# Substitutions in a nanobody designed against a PqqD family protein

The target is a PqqD family protein from Betaproteobacteria.

Target sequence: MKSAKLKLRPHVRLETDAEGKGGMMLDTQSGTICACNESAWASLKALKRGADADALAKGLTTIFEVDPDTARKDVLALVGELQLMDLLEQK

Starting nanobody, numbered sequentially along the chain: EVQLVESGGGLVQPGGSLRLSCAASGVTFSLYVVGWFRQAPGKGREFVATHELTKSGVRTNYADSVKGRFTISRDNAGNSVYLQMNSLRAEDTAVYYCLFMRELGVPVPGGYSYWGQGTQVTVSS

Here is the predicted structure of the unmutated complex.
């Protein structure tokens, strides 16, 4: 039960850059906006639909040929930051 | 303490040009991705352009609606970012906002992003 399904709150918007591989994350309630690199962007798009941390990490190892430990570390850091910003749905 | 002040908006005829400026204070300018968003009446804020300093140089991105007409640039010595707007159209009418933002996942001592107050651009005959 460690891999709970995570989902971005509905007020979080994702704006794709011209290349389609990165973009910006906008919290429409606070006005906070962040630039997103390619790997964070892939995870954010999955979180818009809902995903657990293991699914996010597996996706990164598939798309970017990064090792599983690095992918898991990156996913956990991203999720932790989103939780601190209160951008994930509860439950 | 961080302040972003936009200027250069105004009334212009279709086909005309304007240059927007954004002066920043209270922030280390080179640590930020800088950009412009706009908001037309009755619509949400829309991405216009970004300028990023990378280790390999400069990366810029533009909304499809402004490509080839707008150019973003920055002056690190003057803590300023600019938007050169050419071949303006009625649909470019909006309040334009300057934006400084950091990359998600990078620890920061301050805020993730800062917005200016906005400057009105009106394109009308």
């Amino acid at each position: 039960m460690k891999s709970a399904k995570l989902k971005l709150r509905p007020h979080v918007r994702l704006e794709t850059d011209a290349e389609g591989k990165g973009g910006m994350m906008l919290d429409t309630q606070s006005g906070t906006i962040c630039a997103c690199n390619e790997s964070a962007w892939a995870s954010l798009k999955a979180l818009k639909r809902g995903a657990d941390a293991d699914a996010l990490a597996k996706g990164l190892t598939t798309i970017f040929e990064v090792d599983p430990d690095t992918a898991r570390k990156d996913v956990l850091a991203l999720v932790g930051e989103l939780q601190l910003m209160d951008l994930l749905e509860q439950k | 303490e961080v302040q972003l002040v936009e200027s250069g908006g105004g009334l212009v005829q279709p086909g005309g040009s304007l240059r927007l400026s954004c002066a920043a204070s209270g922030v280390t300018f080179s640590l930020y991705v800088v950009g412009w968003f706009r908001q037309a009446p009755g619509k949400g804020r829309e991405f216009v352009a970004t300028h990023e300093l990378t280790k390999s140089g400069v990366r810029t991105n533009y909304a499809d609606s402004v490509k080839g007409r707008f150019t973003i640039s920055r002056d690190n010595a003057g803590n300023s970012v600019y938007l050169q707007m050419n071949s303006l159209r009625a649909e470019d009418t909006a309040v334009y906002y300057c934006l400084f933002m950091r990359e998600l996942g990078v620890p920061v001592p301050g805020g993730y992003s800062y917005w200016g107050q906005g400057t009105q651009v009106t394109v009308s005959s």

All structures and binding outcomes described here are predicted rather than measured.

## Round 1: L99Q+M101V+L104I

These CDR3 substitutions leave the variant far inferior by the score to the starting design. Originally, binder L99 touches target I33, binder M101 covers target M24 and I33–A35, and binder L104 nestles among target M25, C34, L44 and L78. The variant cannot be placed reliably. Polar glutamine and the β-branched replacements may fit this largely nonpolar surface poorly.

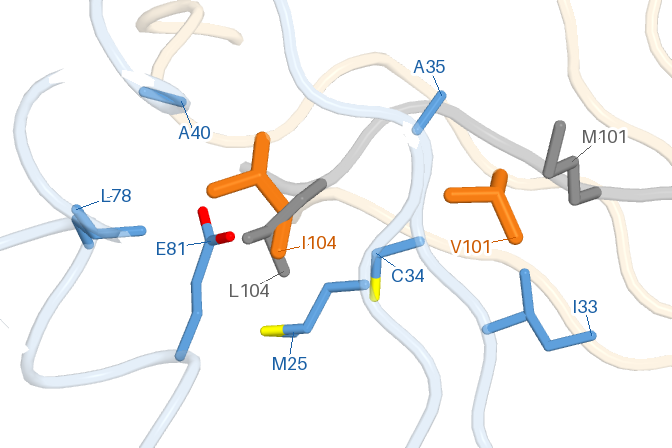
L104I and M101V near target M25, I33–A35 and L78, with old side chains gray, new ones orange and target residues blue. Dashes in these pictures mark polar contacts in a single prediction; the text counts only contacts that most of the models share.

## Round 2: M101F+R102L+S113L

The modelled interface deteriorates sharply. In the working design, binder R102 pairs its backbone with target A35, and binder S113 hydrogen-bonds to the backbone of target I33. No dependable complex emerges, but a rigid ring replacing flexible methionine could crowd this target strand, and leucine lacks serine's hydroxyl.

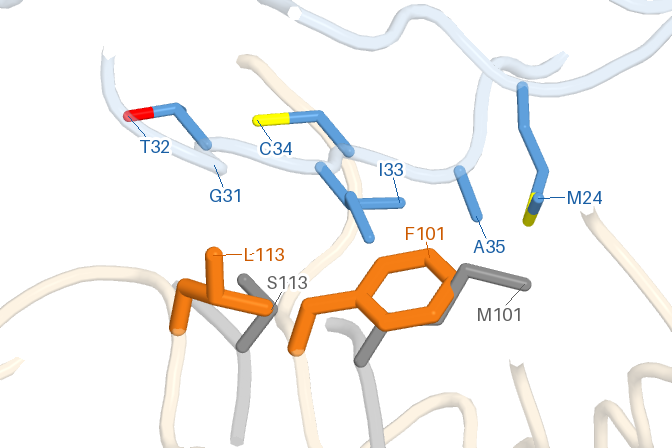
M101F and S113L beside target M24 and G31–A35.

## Round 3: S56Y+E103Y+S113N

This variant is superior by the score and becomes the working design. Binder Y103 trades glutamate's hydrogen bond to target N37 for broader packing across A35–N37. Binder N113 keeps the bond to target I33 and also reaches T32, while Y56 in CDR2 makes no lasting contact.

Elsewhere, binder N61 gains a hydrogen bond to the target A18 backbone and binder L104 reaches target L82, although binder W115 loses its bond to target G31. Wider coverage of the strand plausibly explains the gain.

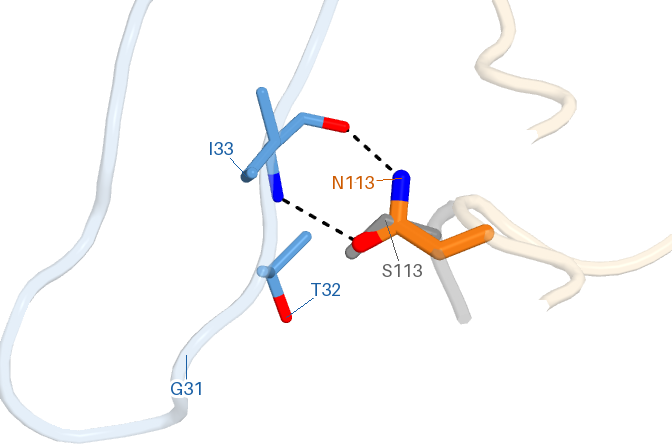
S113N beside target G31, T32 and I33.

## Round 4: R102Y+Y103W+Y112F

The result is much inferior by the score. Binder R102 and Y112 had both engaged target E81, through a salt bridge and a hydrogen bond respectively. The variant's placement is uncertain; losing the charge and hydroxyl together may hurt, as may tryptophan's bulk beside target A35–N37.

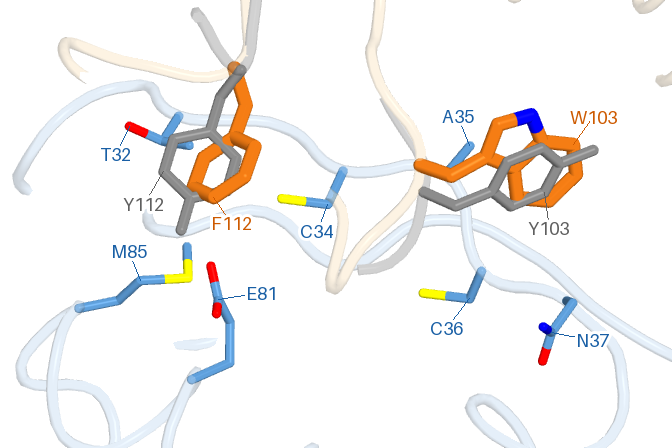
Y112F and Y103W near target T32, C34–N37, E81 and M85.

## Round 5: M101L+Y103E+V108F

A large deterioration of the modelled interface follows. Binder positions 101 and 103 lose side chains that lay along target I33–N37, and binder V108, which had no regular contact, becomes bulkier. Poorer strand packing is a possible cause, though the new contacts are unresolved.

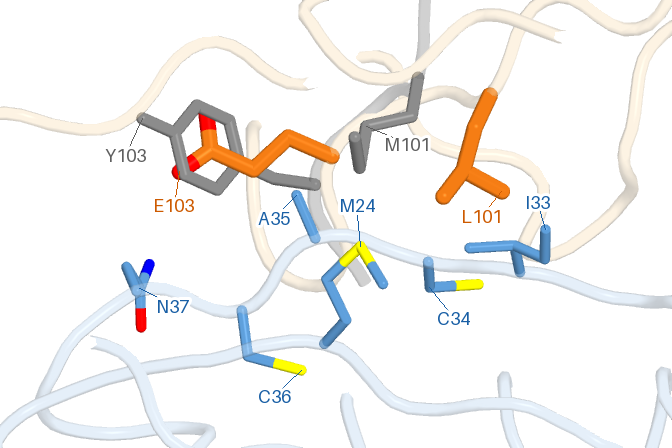
M101L and Y103E against target M24 and I33–N37.

## Round 6: R59L+M101L+G105A

The combination is inferior by the score. L59 in CDR2 meets target E19, which arginine only grazed, and binder A105 adds contact with target L78 while retaining its backbone bond to E81. However, binder L101 misses target C34 and A35, and framework F37 loses target M24. Leucine's shorter reach may outweigh the added packing.

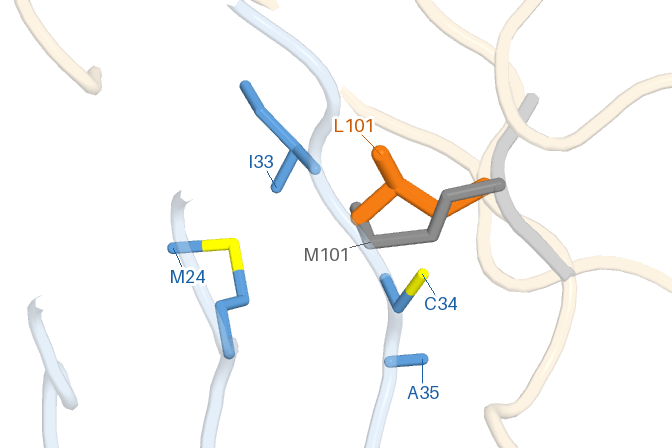
M101L beside target M24 and I33–A35.

## Round 7: V33Q+G105D+N113D

Here the modelled interface deteriorates greatly. V33 in CDR1 had touched target A35, while binder G105 and N113 bonded to target E81 and I33. No clear binding mode remains. Aspartate at 105 might repel target E81, and at 113 it cannot donate a side-chain hydrogen bond as asparagine can.

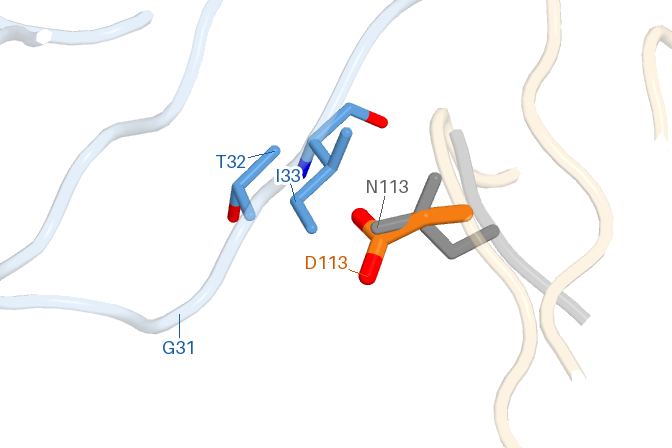
N113D next to target G31–I33.

## Round 8: Y103E+V106I+N113S

By the score, this variant is far inferior. Binder E103 recovers its bond to target N37 but gives up A35 and C36, and binder S113 loses target T32. Binder I106, like valine, only brushes the target, and binder L104 exchanges target L82 for C36. Because binder Y56 remains, the result suggests that Y103, N113 or both matter, although V106I may carry its own cost.

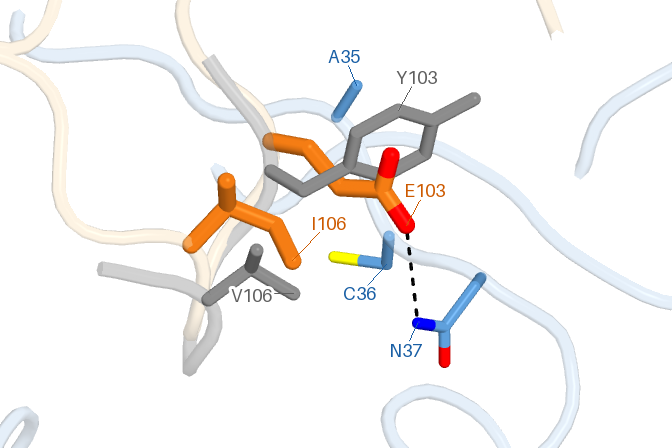
Y103E and V106I with target A35–N37.

## Round 9: L99Q+M101L+Y112D

The modelled interface deteriorates severely. Binder Y112 had rested against target T32, C34, E81 and M85. Aspartate removes that ring and could bring like charges together at target E81. Without a trustworthy structure, its effect is hard to separate from the two substitutions near target I33.

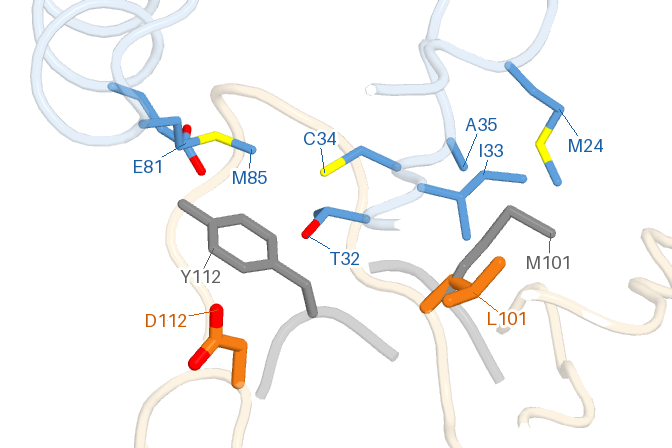
M101L and Y112D near target M24, T32–A35, E81 and M85.

## Round 10: T50D+L99F+L104Y

This set proves greatly inferior by the score. Binder T50 (CDR2) and L99 only skim target M24 and I33, whereas binder L104 occupies a pocket between the target's strands and helices. Tyrosine may be too large for that pocket, though the prediction settles on no orientation.

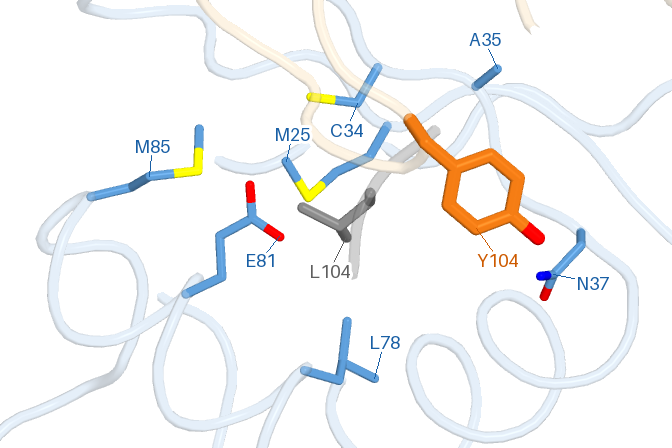
L104Y, overlaid on the working design's pose, among target M25, C34, L78, E81 and M85.

## Round 11: R102K+Y112F+N113F

The modelled interface improves, and all three substitutions enter the working design. Binder K102 preserves both the backbone pairing with target A35 and the salt bridge to E81. Binder F112 loses target T32 and the hydrogen bond to E81 but gains L84. Binder F113 covers target T32 and I33 without asparagine's hydrogen bond, and binder L104 loses contact with target E81.

Nonpolar packing appears to compensate for the lost bonds. Y112F also occurred in round 4, so it is tolerated in at least some contexts.

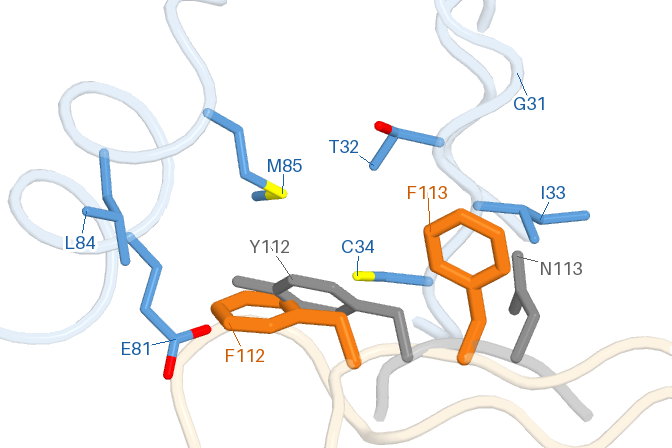
Y112F and N113F against target G31–C34, E81, L84 and M85.

## Round 12: M101W+K102W+Y103L

Against the new working design, the variant is far inferior by the score. Binder residues 101–103 had followed target I33–N37 closely, and their replacements cannot be located with confidence. Adjacent tryptophans may overcrowd the strand, and K102W removes the charge that paired with target E81.

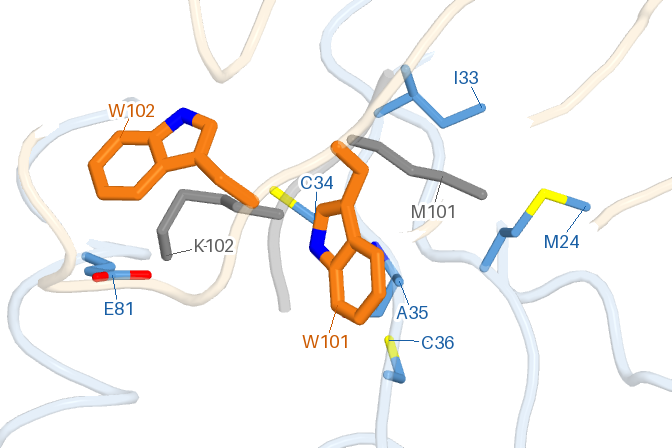
M101W and K102W, superimposed on the working design's pose, near target M24, I33–C36 and E81.

## Round 13: M101F+L104A+G105Q

These changes bring a steep deterioration in the modelled interface. No reliable arrangement is found, but alanine would probably underfill the space binder L104 held beside target L44, L78 and L82. Larger residues at binder 101 and 105 could further displace the loop.

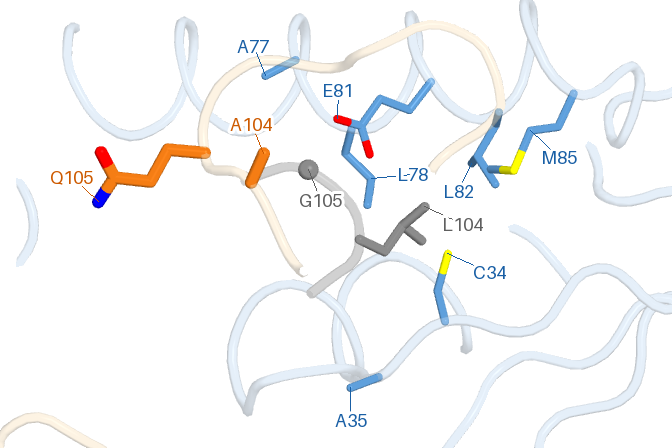
L104A and G105Q, laid over the working design's pose, near target C34, L78, E81 and L82.

## Round 14: L104I+G105S+F113G

The design is inferior by a wide margin in score. Glycine removes the binder ring covering target T32 and I33, and serine may constrain the backbone that bonds to target E81. As in round 1, L104I accompanies an ill-defined complex, hinting that the pocket selects for shape as well as hydrophobicity.

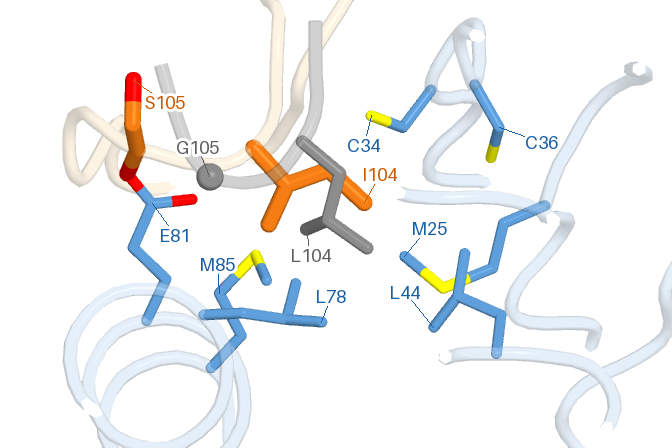
L104I and G105S among target M25, C34, L44, L78 and E81.

## Round 15: R59F+L104S+F112I

The modelled interface deteriorates heavily. In the working design, binder R59 forms salt bridges with target D17 and E19, which phenylalanine cannot replace. The new geometry is doubtful, but serine seems ill suited to the nonpolar pocket, and isoleucine may cover target L84 and M85 less well than a ring.

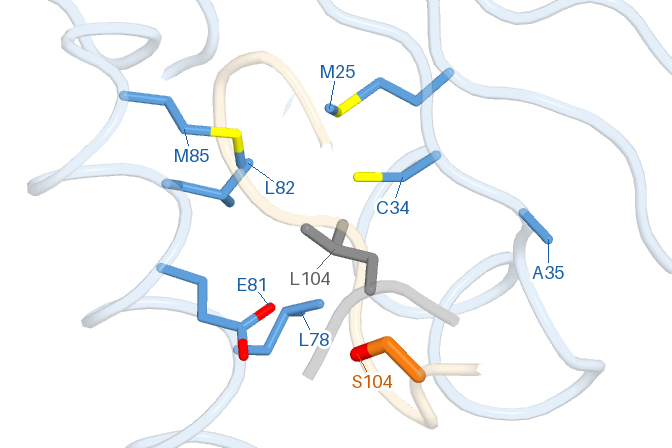
L104S, overlaid on the working design's pose, near target M25, C34, L78 and L82.

## Round 16: Y103H+G105W+F113Y

The score places this variant far below the working design. Binder positions 103 and 113, which flank the target strand, stay aromatic but become more polar. Tryptophan at binder 105 might collide with the helix carrying target L78, though the predicted complex is too uncertain to confirm this.

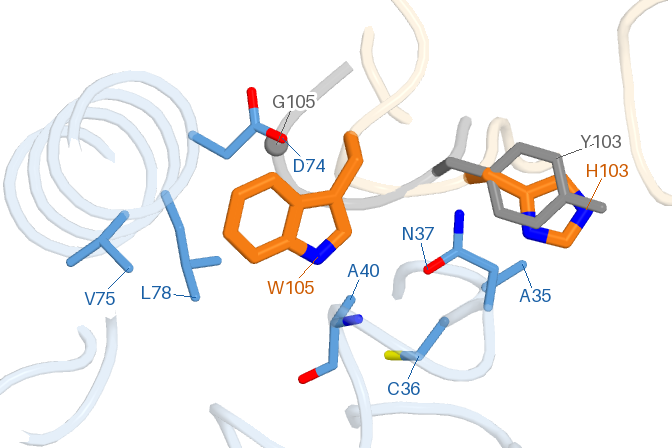
G105W and Y103H near target A35–N37, A40, D74, V75 and L78.

## Round 17: L99F+G105A+F112Y

The modelled interface deteriorates. Binder Y112 regains target T32 and the bond to E81 but leaves L84, and binder A105 again touches target L78. Binder F99 loses leucine's contact with target I33. Framework F47 picks up that target residue, but framework F37 loses both it and target M24, and binder F113 loses target T32. Disturbed packing around the strand may outweigh the restored hydrogen bond.

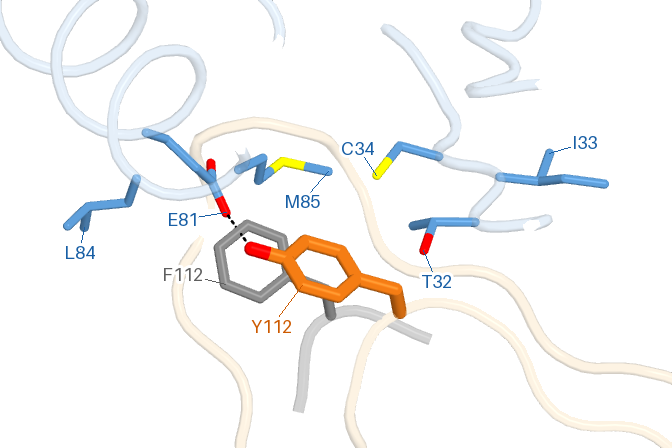
F112Y beside target T32–C34, E81, L84 and M85.

## Final design: S56Y+R102K+E103Y+Y112F+S113F

The best design comes from round 11 and retains S56Y and E103Y from round 3. It is far superior to the start by the score, and its interface is predicted with confidence.

Final sequence: EVQLVESGGGLVQPGGSLRLSCAASGVTFSLYVVGWFRQAPGKGREFVATHELTKYGVRTNYADSVKGRFTISRDNAGNSVYLQMNSLRAEDTAVYYCLFMKYLGVPVPGGFFYWGQGTQVTVSS

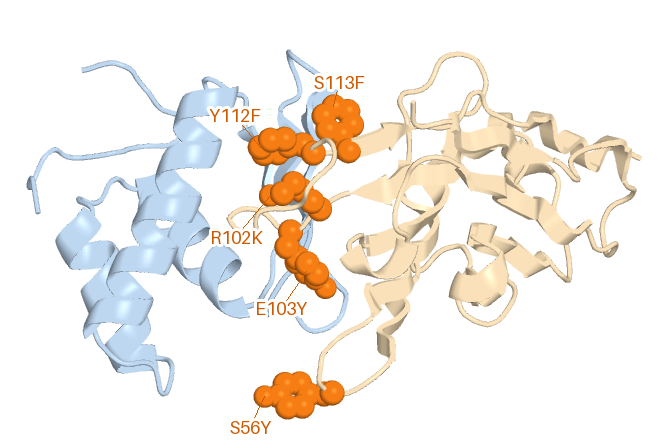
The final complex, with the target pale blue, the binder pale orange and side chains that differ from the start as orange spheres.

## What the predictions favor

The predictions favor a CDR3 that pairs with the target A35 backbone through binder positions 102 and 104. Flexible methionine at binder 101 spans target M24 and I33–A35, leucine at 104 fills the nonpolar pocket, and glycine at 105 offers its backbone to target E81.

Aromatic binder residues extend this core: Y103 over target A35–N37, F112 against target C34, L84 and M85, and F113 over target T32 and I33. Binder F37, F47 and L99 cover the patch formed by target M24 and I33. Positive side chains at binder 102 and 59 complement target E81 and D17/E19 respectively.

Substitutions were always made in groups, so individual preferences remain inferences. On that basis, the predictions argue against replacing binder L99, M101 or L104, enlarging G105, removing the charge at 102, or placing acidic side chains near target E81.